The binder, a nanobody, covers a mostly helical surface of an HPr domain-containing protein from Propionispora. This surface mixes small hydrophobic side chains with a histidine and several basic residues, and the adjoining loops add a phenylalanine, a lysine and two acidic residues.

Target sequence: MTRRSVEIISKNSLHPRRAAVFARAAGHFKCEIAVINGDYRVDGKSILGLISLEPQQGARIIIETDGEDEVRAVETLAKILEGQQI

Starting binder sequence: QVQLQESGGGLVQPGGSLRLSCAASGSISIFLLIGWYRQPPGKQREWVATIFDDGGTRYADSVKGRFAISRDNAKNTVYLQMNDLKPEDTAVYYCNAVSVNGDSWGQGTQVTVSS

Predicted complex (target, then binder):
Amino acid sequence: MTRRSVEIISKNSLHPRRAAVFARAAGHFKCEIAVINGDYRVDGKSILGLISLEPQQGARIIIETDGEDEVRAVETLAKILEGQQI
Amino acid sequence: QVQLQESGGGLVQPGGSLRLSCAASGSISIFLLIGWYRQPPGKQREWVATIFDDGGTRYADSVKGRFAISRDNAKNTVYLQMNDLKPEDTAVYYCNAVSVNGDSWGQGTQVTVSS
């Protein structure tokens, strides 16, 4: 199991279009993927789950991956979140 | 926006081979990953194989050892070599490419494995 924390700078993070991109990338991996915002934990392959997180500016989102491709999954998904903040 | 076009599908007998192509209208170097999905008749779309920007590859268990994904950045094309084809490989095959900014899907190519 691998975890990575990403700070949310943009209030538009994980709105529907960005959530869809994240979920589609997550679908290319076999591992279990969770996205965590405080006490809320959602399936990283679920667009509706991701939209429901509603992270505030400054929130730390944790990407948690568990499986044989967990390291590549967490790296790829973190790049997507970080790239969506500019 | 980069557009994707699949080709190379067709009718083949069990044990046969096909090579699918996913041609992009622009550089494929902008994508973090490019992969193939398939939709068998009456079933949900399922992941098949992925190639990453560093050249690493991943395969679904059902195709591992039979299928090989590769890419040619100069031709902006990703390939899926499918060997030892079985009736259960019958599906519409779609390619999907994901960048930081979005993703693209092709329109699909039909593969039918039947005697």
């Amino acid at each position: 199991m691998t975890r990575r924390s990403v700070e949310i700078i943009s209030k538009n993070s994980l709105h529907p279009r960005r959530a869809a991109v994240f979920a589609r990338a997550a679908g290319h991996f076999k591992c279990e993927i969770a996205v965590i915002n405080g006490d809320y934990r959602v399936d990283g392959k679920s667009i509706l789950g991701l939209i429901s997180l509603e992270p505030q500016q400054g929130a730390r989102i944790i990407i948690e991956t568990d499986g044989e491709d967990e390291v590549r999954a967490v790296e790829t998904l973190a790049k997507i979140l970080e790239g969506q903040q500019i | 926006q980069v557009q994707l076009q699949e080709s190379g599908g067709g009718l083949v007998q069990p044990g046969g081979s096909l090579r699918l192509s996913c041609a992009a209208s622009g550089s494929i170097s902008i994508f973090l990953l490019i992969g193939w999905y398939r939709q068998p008749p009456g079933k949900q779309r399922e992941w098949v194989a992925t190639i990453f920007d560093d050249g690493g590859t991943r395969y679904a268990d059902s195709v591992k050892g039979r299928f090989a994904i590769s890419r040619d950045n100069a031709k902006n094309t990703v390939y899926l070599q499918m060997n030892d084809l079985k009736p259960e490989d019958t599906a519409v095959y779609y390619c999907n490419a994901v960048s930081v900014n979005g993703d693209s899907w092709g329109q699909g190519t039909q593969v039918t494995v039947s005697s």

All structures and binding changes here are computed predictions, not measurements. Numbering runs sequentially along each chain and follows no antibody scheme. Each candidate edits the working design, meaning the best binder so far, and edited positions always belong to the binder.

## Candidate 1

Leu33→Phe/Gly35→Ser enlarges two CDR1 residues. Leu33 rests against target His28, which Gly35 only grazes. Following these edits, the complex shows greatly impaired predicted binding, and the starting design stays. No reliable binding arrangement emerges. Crowding around the histidine is a possible cause, though either edit could be responsible.

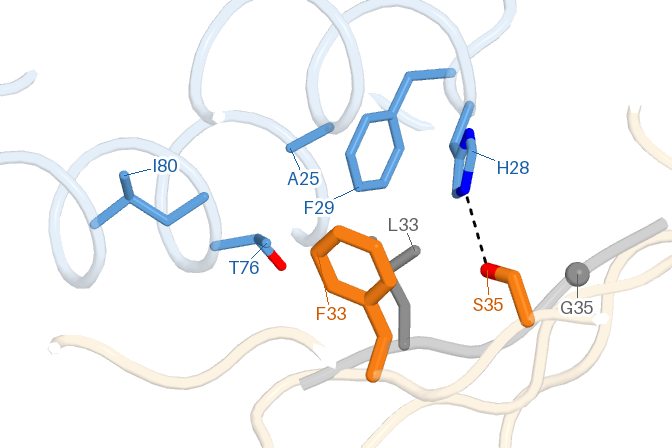
Leu33→Phe/Gly35→Ser is shown near target Ala25, His28 and Phe29, with old side chains gray, new ones orange and target residues blue. Each close-up shows one of several predicted models, with close polar atoms joined by dashes; the text goes by what most predictions agree on, which may be fewer bonds.

## Candidate 2

Leu32→Gly/Gly35→Leu/Val100→Ile changes residues that meet, respectively, target Lys79 and Ile80, the edge of His28, and Gly83. So edited, the binder is predicted to bind far less readily, and it is set aside. Its placement is uncertain. The loss may reflect hydrophobic contact removed at position 32 or bulk added at the other two sites.

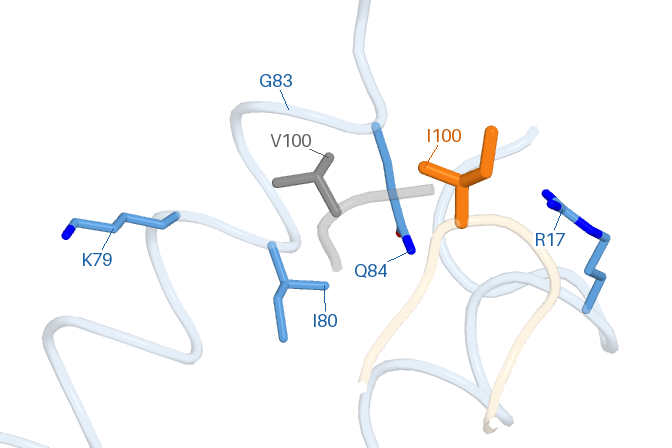
Val100→Ile is overlaid on the earlier design's pose near target Ile80, Gly83 and Gln84.

## Candidate 3

Gly35→Ile/Phe52→Asp alters the glycine beside target His28 and a CDR2 ring that lies against target Phe29 and Arg72. With these edits in the binder, predicted affinity falls sharply, so neither is kept. The complex has no dependable geometry. Aspartate could in principle pair with the arginine, but it cannot replace the ring's broad nonpolar surface, and isoleucine may be too large for position 35.

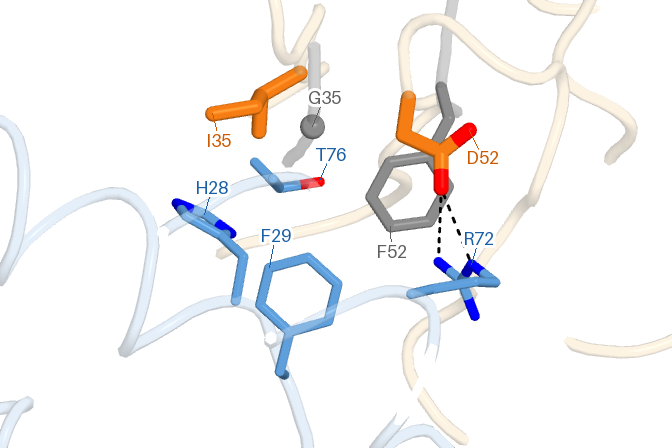
Gly35→Ile/Phe52→Asp appears with target His28, Phe29, Arg72 and Thr76.

## Candidate 4

Leu33→Gln/Arg58→Gly replaces the leucine on target His28 and a CDR2 arginine that forms salt bridges with target Glu68 and Asp69. Following the edits, modelled binding is severely impaired, and the working design is unchanged. New contacts cannot be assigned with confidence. Making one contact polar while deleting a side chain at another plausibly weakens both patches.

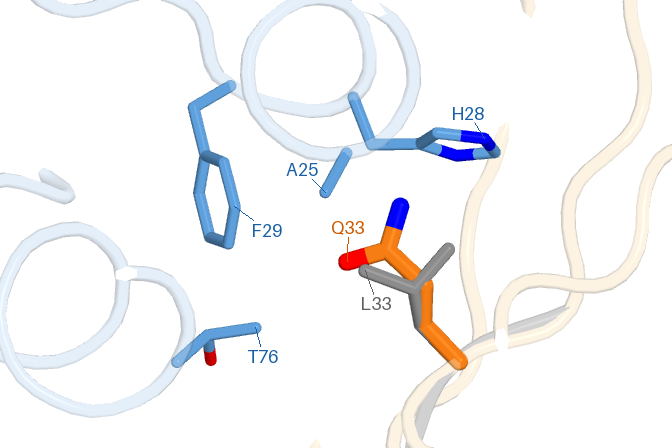
Leu33→Gln is laid onto the earlier pose beside target Ala25, His28 and Phe29.

## Candidate 5

Asn101→Trp/Gly102→Ser changes CDR3 residues that only brush target Arg17 and Val21, respectively. The edited binder is predicted to bind more readily and becomes the working design. Trp101 lies against target Arg18 and Gln84, while Ser102 remains marginal to Val21. The large indole ring probably helps by covering these long target side chains, although the edits are not tested separately.

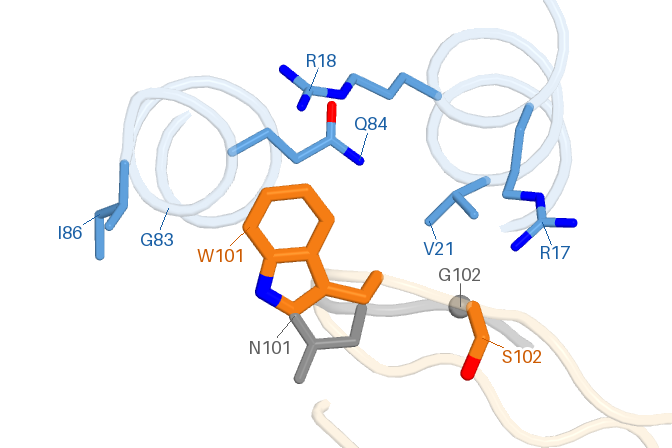
Asn101→Trp/Gly102→Ser is shown with target Arg17, Arg18, Val21 and Gln84.

## Candidate 6

Leu33→Asn/Val100→Gln makes two hydrophobic residues polar. Leu33 now contacts target Ala25 and His28, while Val100 sits against target Gly83 and Gln84, with a backbone hydrogen bond to the latter. When the edits enter the binder, computed affinity drops steeply, and they are discarded. No trustworthy complex results. Burying amides without suitable hydrogen-bond partners is costly, which may explain the loss.

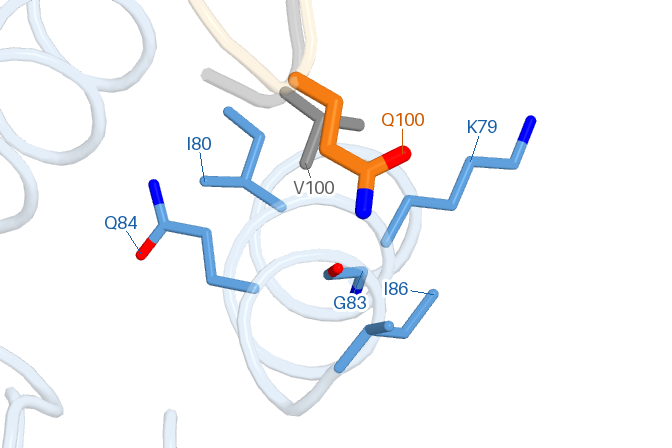
Val100→Gln is superimposed on the earlier pose near target Ile80, Gly83 and Gln84.

## Candidate 7

Tyr59→Ile/Asp103→Phe replaces a CDR2 tyrosine that skims target Lys30 and a CDR3 aspartate salt-bridged to target Arg24. Following these edits, the complex shows improved predicted binding, and both carry forward. Phe103 spreads across target Ala20, Val21 and Arg24. Ile59 makes no consistent contact, and binder Arg58 no longer rests on target Glu68. The likeliest reading is that covering this nonpolar stretch of helix is worth more than the salt bridge.

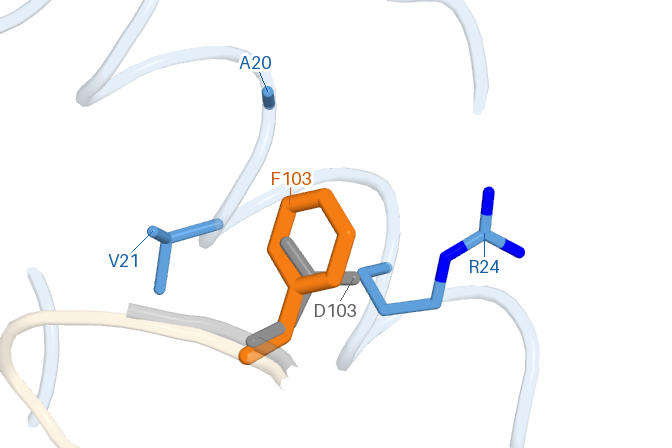
Asp103→Phe is shown beside target Ala20, Val21 and Arg24.

## Candidate 8

Asp53→Ser/Arg58→Asn/Ile59→Tyr lies wholly in CDR2. Asp53 scarcely reaches target Lys79, and Ile59 has no stable partner. Arg58 hydrogen-bonds to the backbone of target His28 and forms a salt bridge with Asp69. With the edits, the binder is expected to bind more readily, making this the working design.

Asn58 keeps the bond to the His28 backbone and hydrogen-bonds to Asp69. The restored Tyr59 makes a backbone hydrogen bond with target Lys30, and Ser53 has no lasting contact. A shorter polar residue at position 58 may let CDR2 settle against the target loops, even though binder Lys64 now approaches the like-charged Lys30. No single edit can be credited.

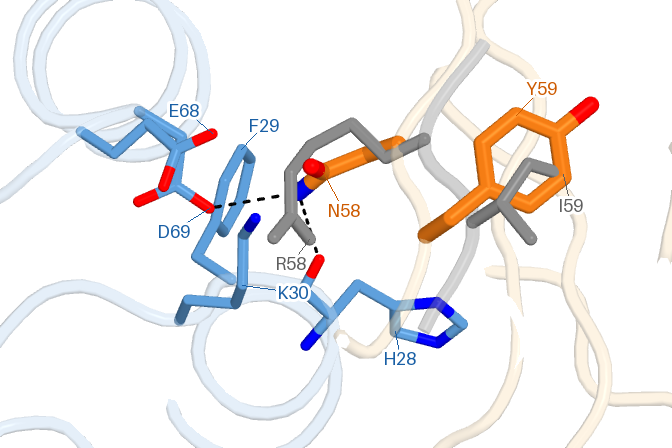
Arg58→Asn/Ile59→Tyr appears with target His28, Lys30, Glu68 and Asp69.

## Candidate 9

Gly35→Pro/Asp54→Gly changes the glycine near target His28 and the CDR2 aspartate paired with target Arg72. With both in place, predicted affinity falls heavily, and the candidate is dropped. Pro35 presses against His28, but the salt bridge disappears. In the binder framework, Trp47 loses contact with target His28 and Lys30, and Tyr37 shifts its hydrogen bond from the target Gly27 backbone to His28. Both the missing charge pair and this rearrangement may contribute.

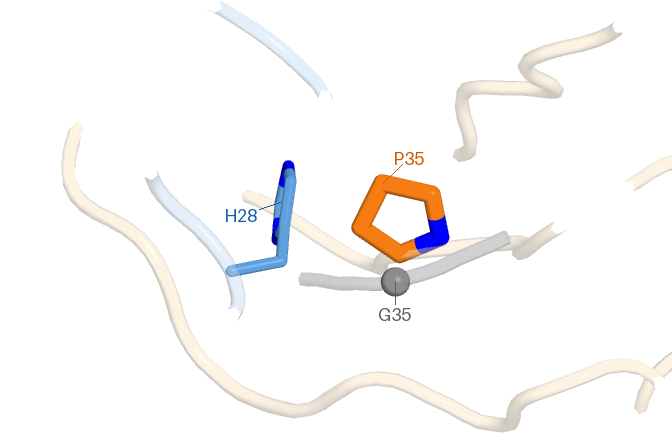
Gly35→Pro is shown next to target His28.

## Candidate 10

Gly35→Asp/Phe103→Leu alters the same glycine and the ring covering target Ala20, Val21 and Arg24. Following the edits, computed binding is strongly impaired, and neither is retained. Asp35 contacts and hydrogen-bonds to target His28, but binder Tyr37 loses its hold on Gly27 and His28. Leu103 keeps Val21 and Arg24 but misses Ala20. The new hydrogen bond apparently cannot offset these losses and the likely cost of burying a charge.

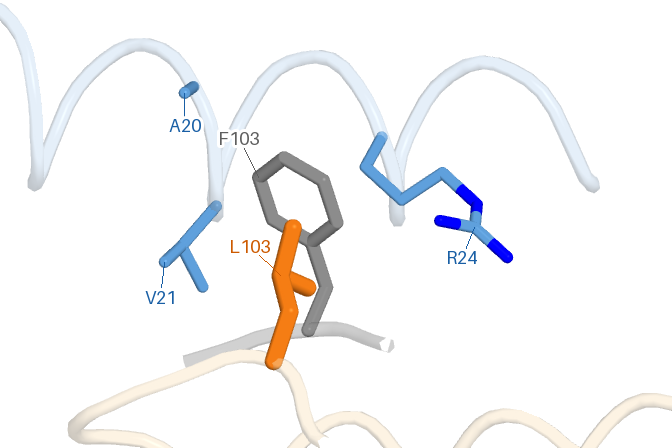
Phe103→Leu is drawn with target Ala20, Val21 and Arg24.

## Candidate 11

Asn58→Leu/Tyr59→Trp replaces residues that hydrogen-bond to target His28, Asp69 and Lys30. The resulting binder is predicted to bind less readily and is not adopted. Leu58 rests on target Phe29 and Asp69 without hydrogen bonds, and Trp59 only grazes Lys30. These loops seem to reward polar bonds over added hydrophobic bulk.

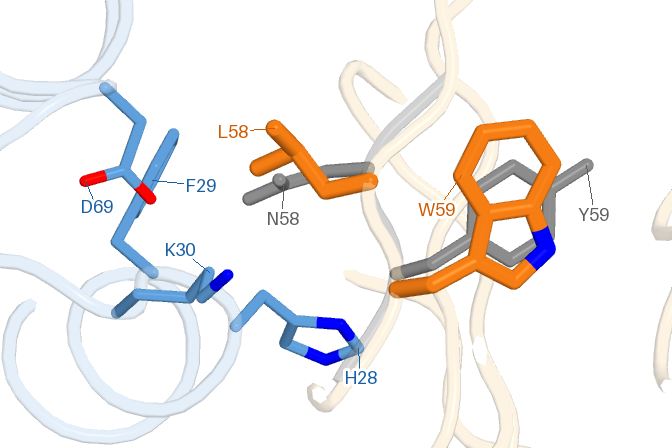
Asn58→Leu/Tyr59→Trp is shown with target His28, Phe29, Lys30 and Asp69.

## Candidate 12

Ile34→Val/Ser102→Gly trims a CDR1 residue with no regular target contact and a CDR3 residue at the fringe of target Val21. When these edits are made, predicted affinity roughly holds, and the working design stays. Contacts at both positions are unchanged. This suggests that Ser102 matters little and that Trp101 supplies most of the gain in candidate 5.

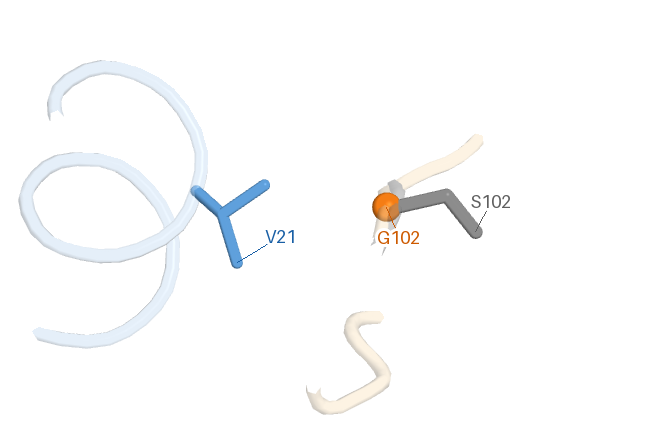
Ser102→Gly appears beside target Val21.

## Candidate 13

Asn58→Arg/Ser99→Thr changes the asparagine bonded to target His28 and Asp69 and a CDR3 serine that brushes target Val21. Following the edits, the complex shows much poorer predicted binding, so both are rejected. Arg58 forms a salt bridge with target Glu68 and touches Asp69, but it lacks the asparagine's hydrogen bonds and nears the positive target Arg72. Thr99 remains peripheral. Repulsion may contribute, but earlier working designs also carry Arg58, so the contacts do not fully explain so large a loss.

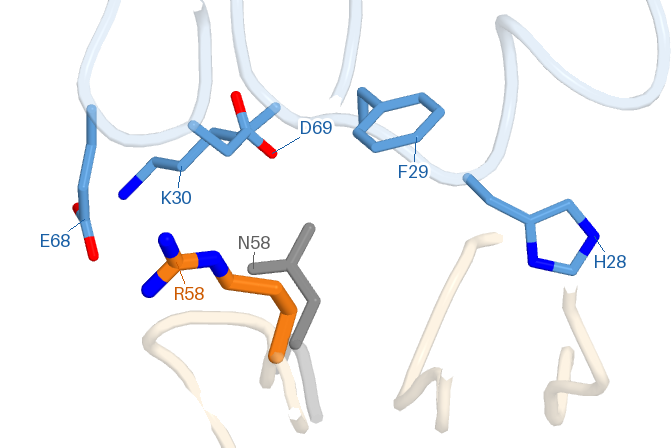
Asn58→Arg is shown near target His28, Glu68 and Asp69.

## Candidate 14

Trp101→Ser/Ser102→Gly/Phe103→Asp replaces the ring on target Arg18 and Gln84, the ring on target Ala20, Val21 and Arg24, and the serine between them. The binder is now expected to bind less readily, and the edits are not kept. Ser101 and Gly102 hardly reach Val21, while Asp103 regains its salt bridge to Arg24. The lost aromatic coverage probably outweighs that charge pair, consistent with candidates 5 and 7.

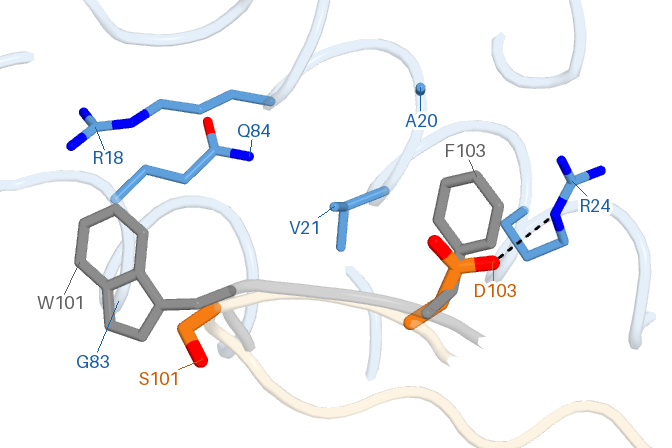
Trp101→Ser/Phe103→Asp is drawn with target Arg18, Val21, Arg24 and Gln84.

## Candidate 15

Gly35→His/Phe52→Leu/Ser102→Gly changes the ring on target Phe29 and Arg72, along with slight contacts to target His28 and Val21. With these edits, modelled affinity falls steeply, and the working design stands. The binder cannot be placed reliably. Since Ser102→Gly is tolerated in candidate 12, added bulk at position 35 or loss of the ring at 52 is the likelier cause.

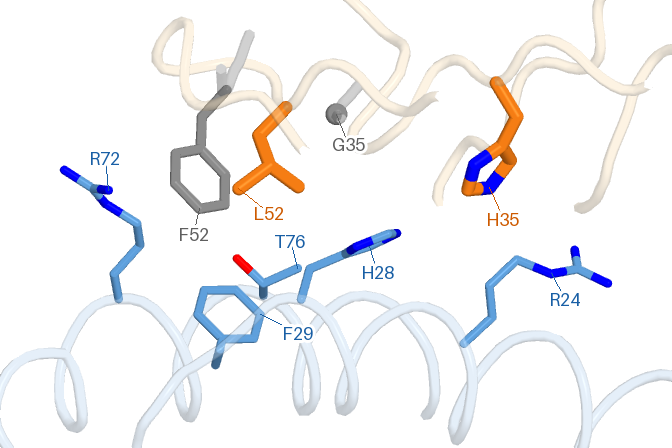
Gly35→His/Phe52→Leu appears with target His28, Phe29 and Arg72.

## Candidate 16

Asn58→Ser/Ser99→Tyr shortens the partner of target His28 and Asp69 and enlarges the serine bordering target Val21. Following the edits, predicted binding is impaired, and the candidate is set aside. Ser58 only skims target Lys30 and Asp69, and Tyr99 gains no appreciable contact. Serine is probably too short to make the asparagine's hydrogen bonds.

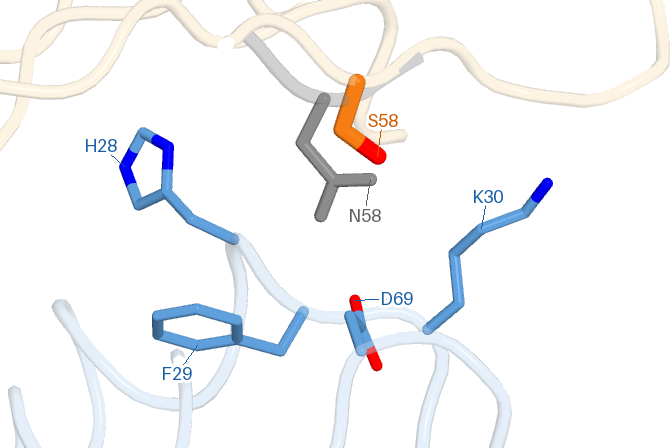
Asn58→Ser is shown with target His28, Phe29, Lys30 and Asp69.

## Candidate 17

Phe52→Arg/Asp54→Asn replaces the ring on target Phe29 and Arg72 and the aspartate paired with that arginine. This binder is predicted to bind far less readily and is discarded. Its bound position is unresolved. Adding a positive charge near target Arg72 while removing a negative one plausibly turns attraction into repulsion.

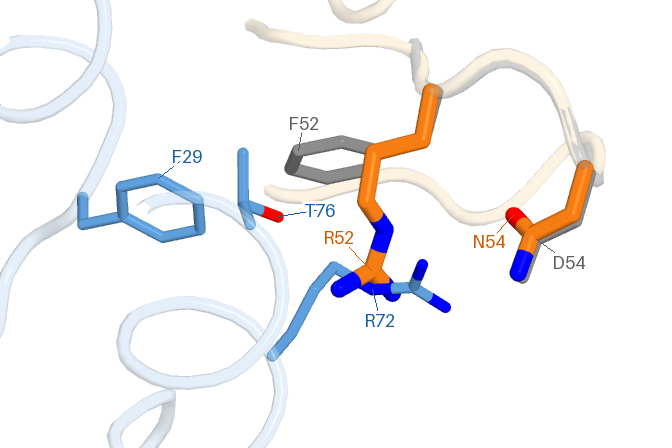
Phe52→Arg/Asp54→Asn is overlaid on the earlier pose near target Phe29, Arg72 and Thr76.

## Candidate 18

Leu32→Pro/Asp54→Asn/Asn58→Thr alters the contact with target Ile80, the salt bridge to target Arg72 and the hydrogen bonds to target His28 and Asp69. When all are introduced, computed affinity falls sharply, and none is kept. No convincing complex forms. Proline may distort CDR1 while the other edits weaken polar contacts, but their effects cannot be separated.

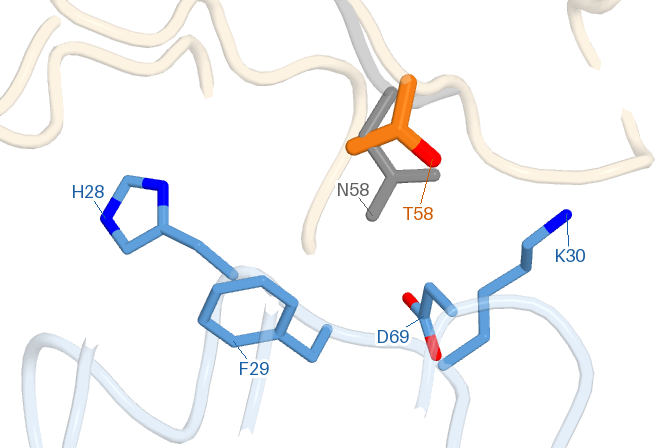
Asn58→Thr is laid onto the earlier pose beside target His28, Lys30 and Asp69.

## The final design and the target's preferences

Candidate 8 is the best design overall, with predicted binding far better than at the start and a confidently modelled interface. Its net edits are Asp53→Ser/Arg58→Asn/Asn101→Trp/Gly102→Ser/Asp103→Phe.

Final sequence: QVQLQESGGGLVQPGGSLRLSCAASGSISIFLLIGWYRQPPGKQREWVATIFSDGGTNYADSVKGRFAISRDNAKNTVYLQMNDLKPEDTAVYYCNAVSVWSFSWGQGTQVTVSS

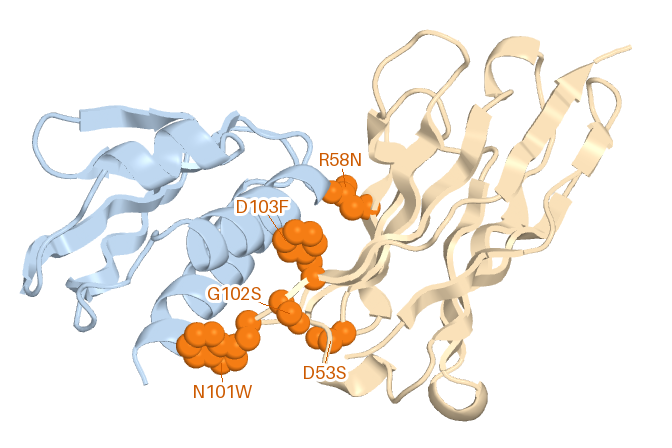
The final complex shows the target in pale blue and the binder in pale orange, with side chains that differ from the start as orange spheres.

The predictions favor a binder that surrounds target His28 with Leu33, Tyr37, Trp47, Thr50 and Asn96 and keeps glycine at position 35. Every candidate that replaces Gly35 or Leu33 fares far worse, although each also carries other edits. Hydrophobic binder residues Leu32 and Val100 extend the interface to target Ile80 and Gly83.

In CDR2, the predictions favor aromatic Phe52 and acidic Asp54 at the patch formed by target Phe29 and Arg72. They also favor asparagine at position 58, where it links the target His28 backbone and Asp69. In CDR3, they favor aromatic rings at positions 101 and 103, covering target Arg18, Ala20, Val21, Arg24 and Gln84. The changes they argue against are adding a side chain at position 35, placing positive charge near target Arg72, giving up the hydrogen bonds at 58, and trading the CDR3 rings for small polar residues, even when a salt bridge results.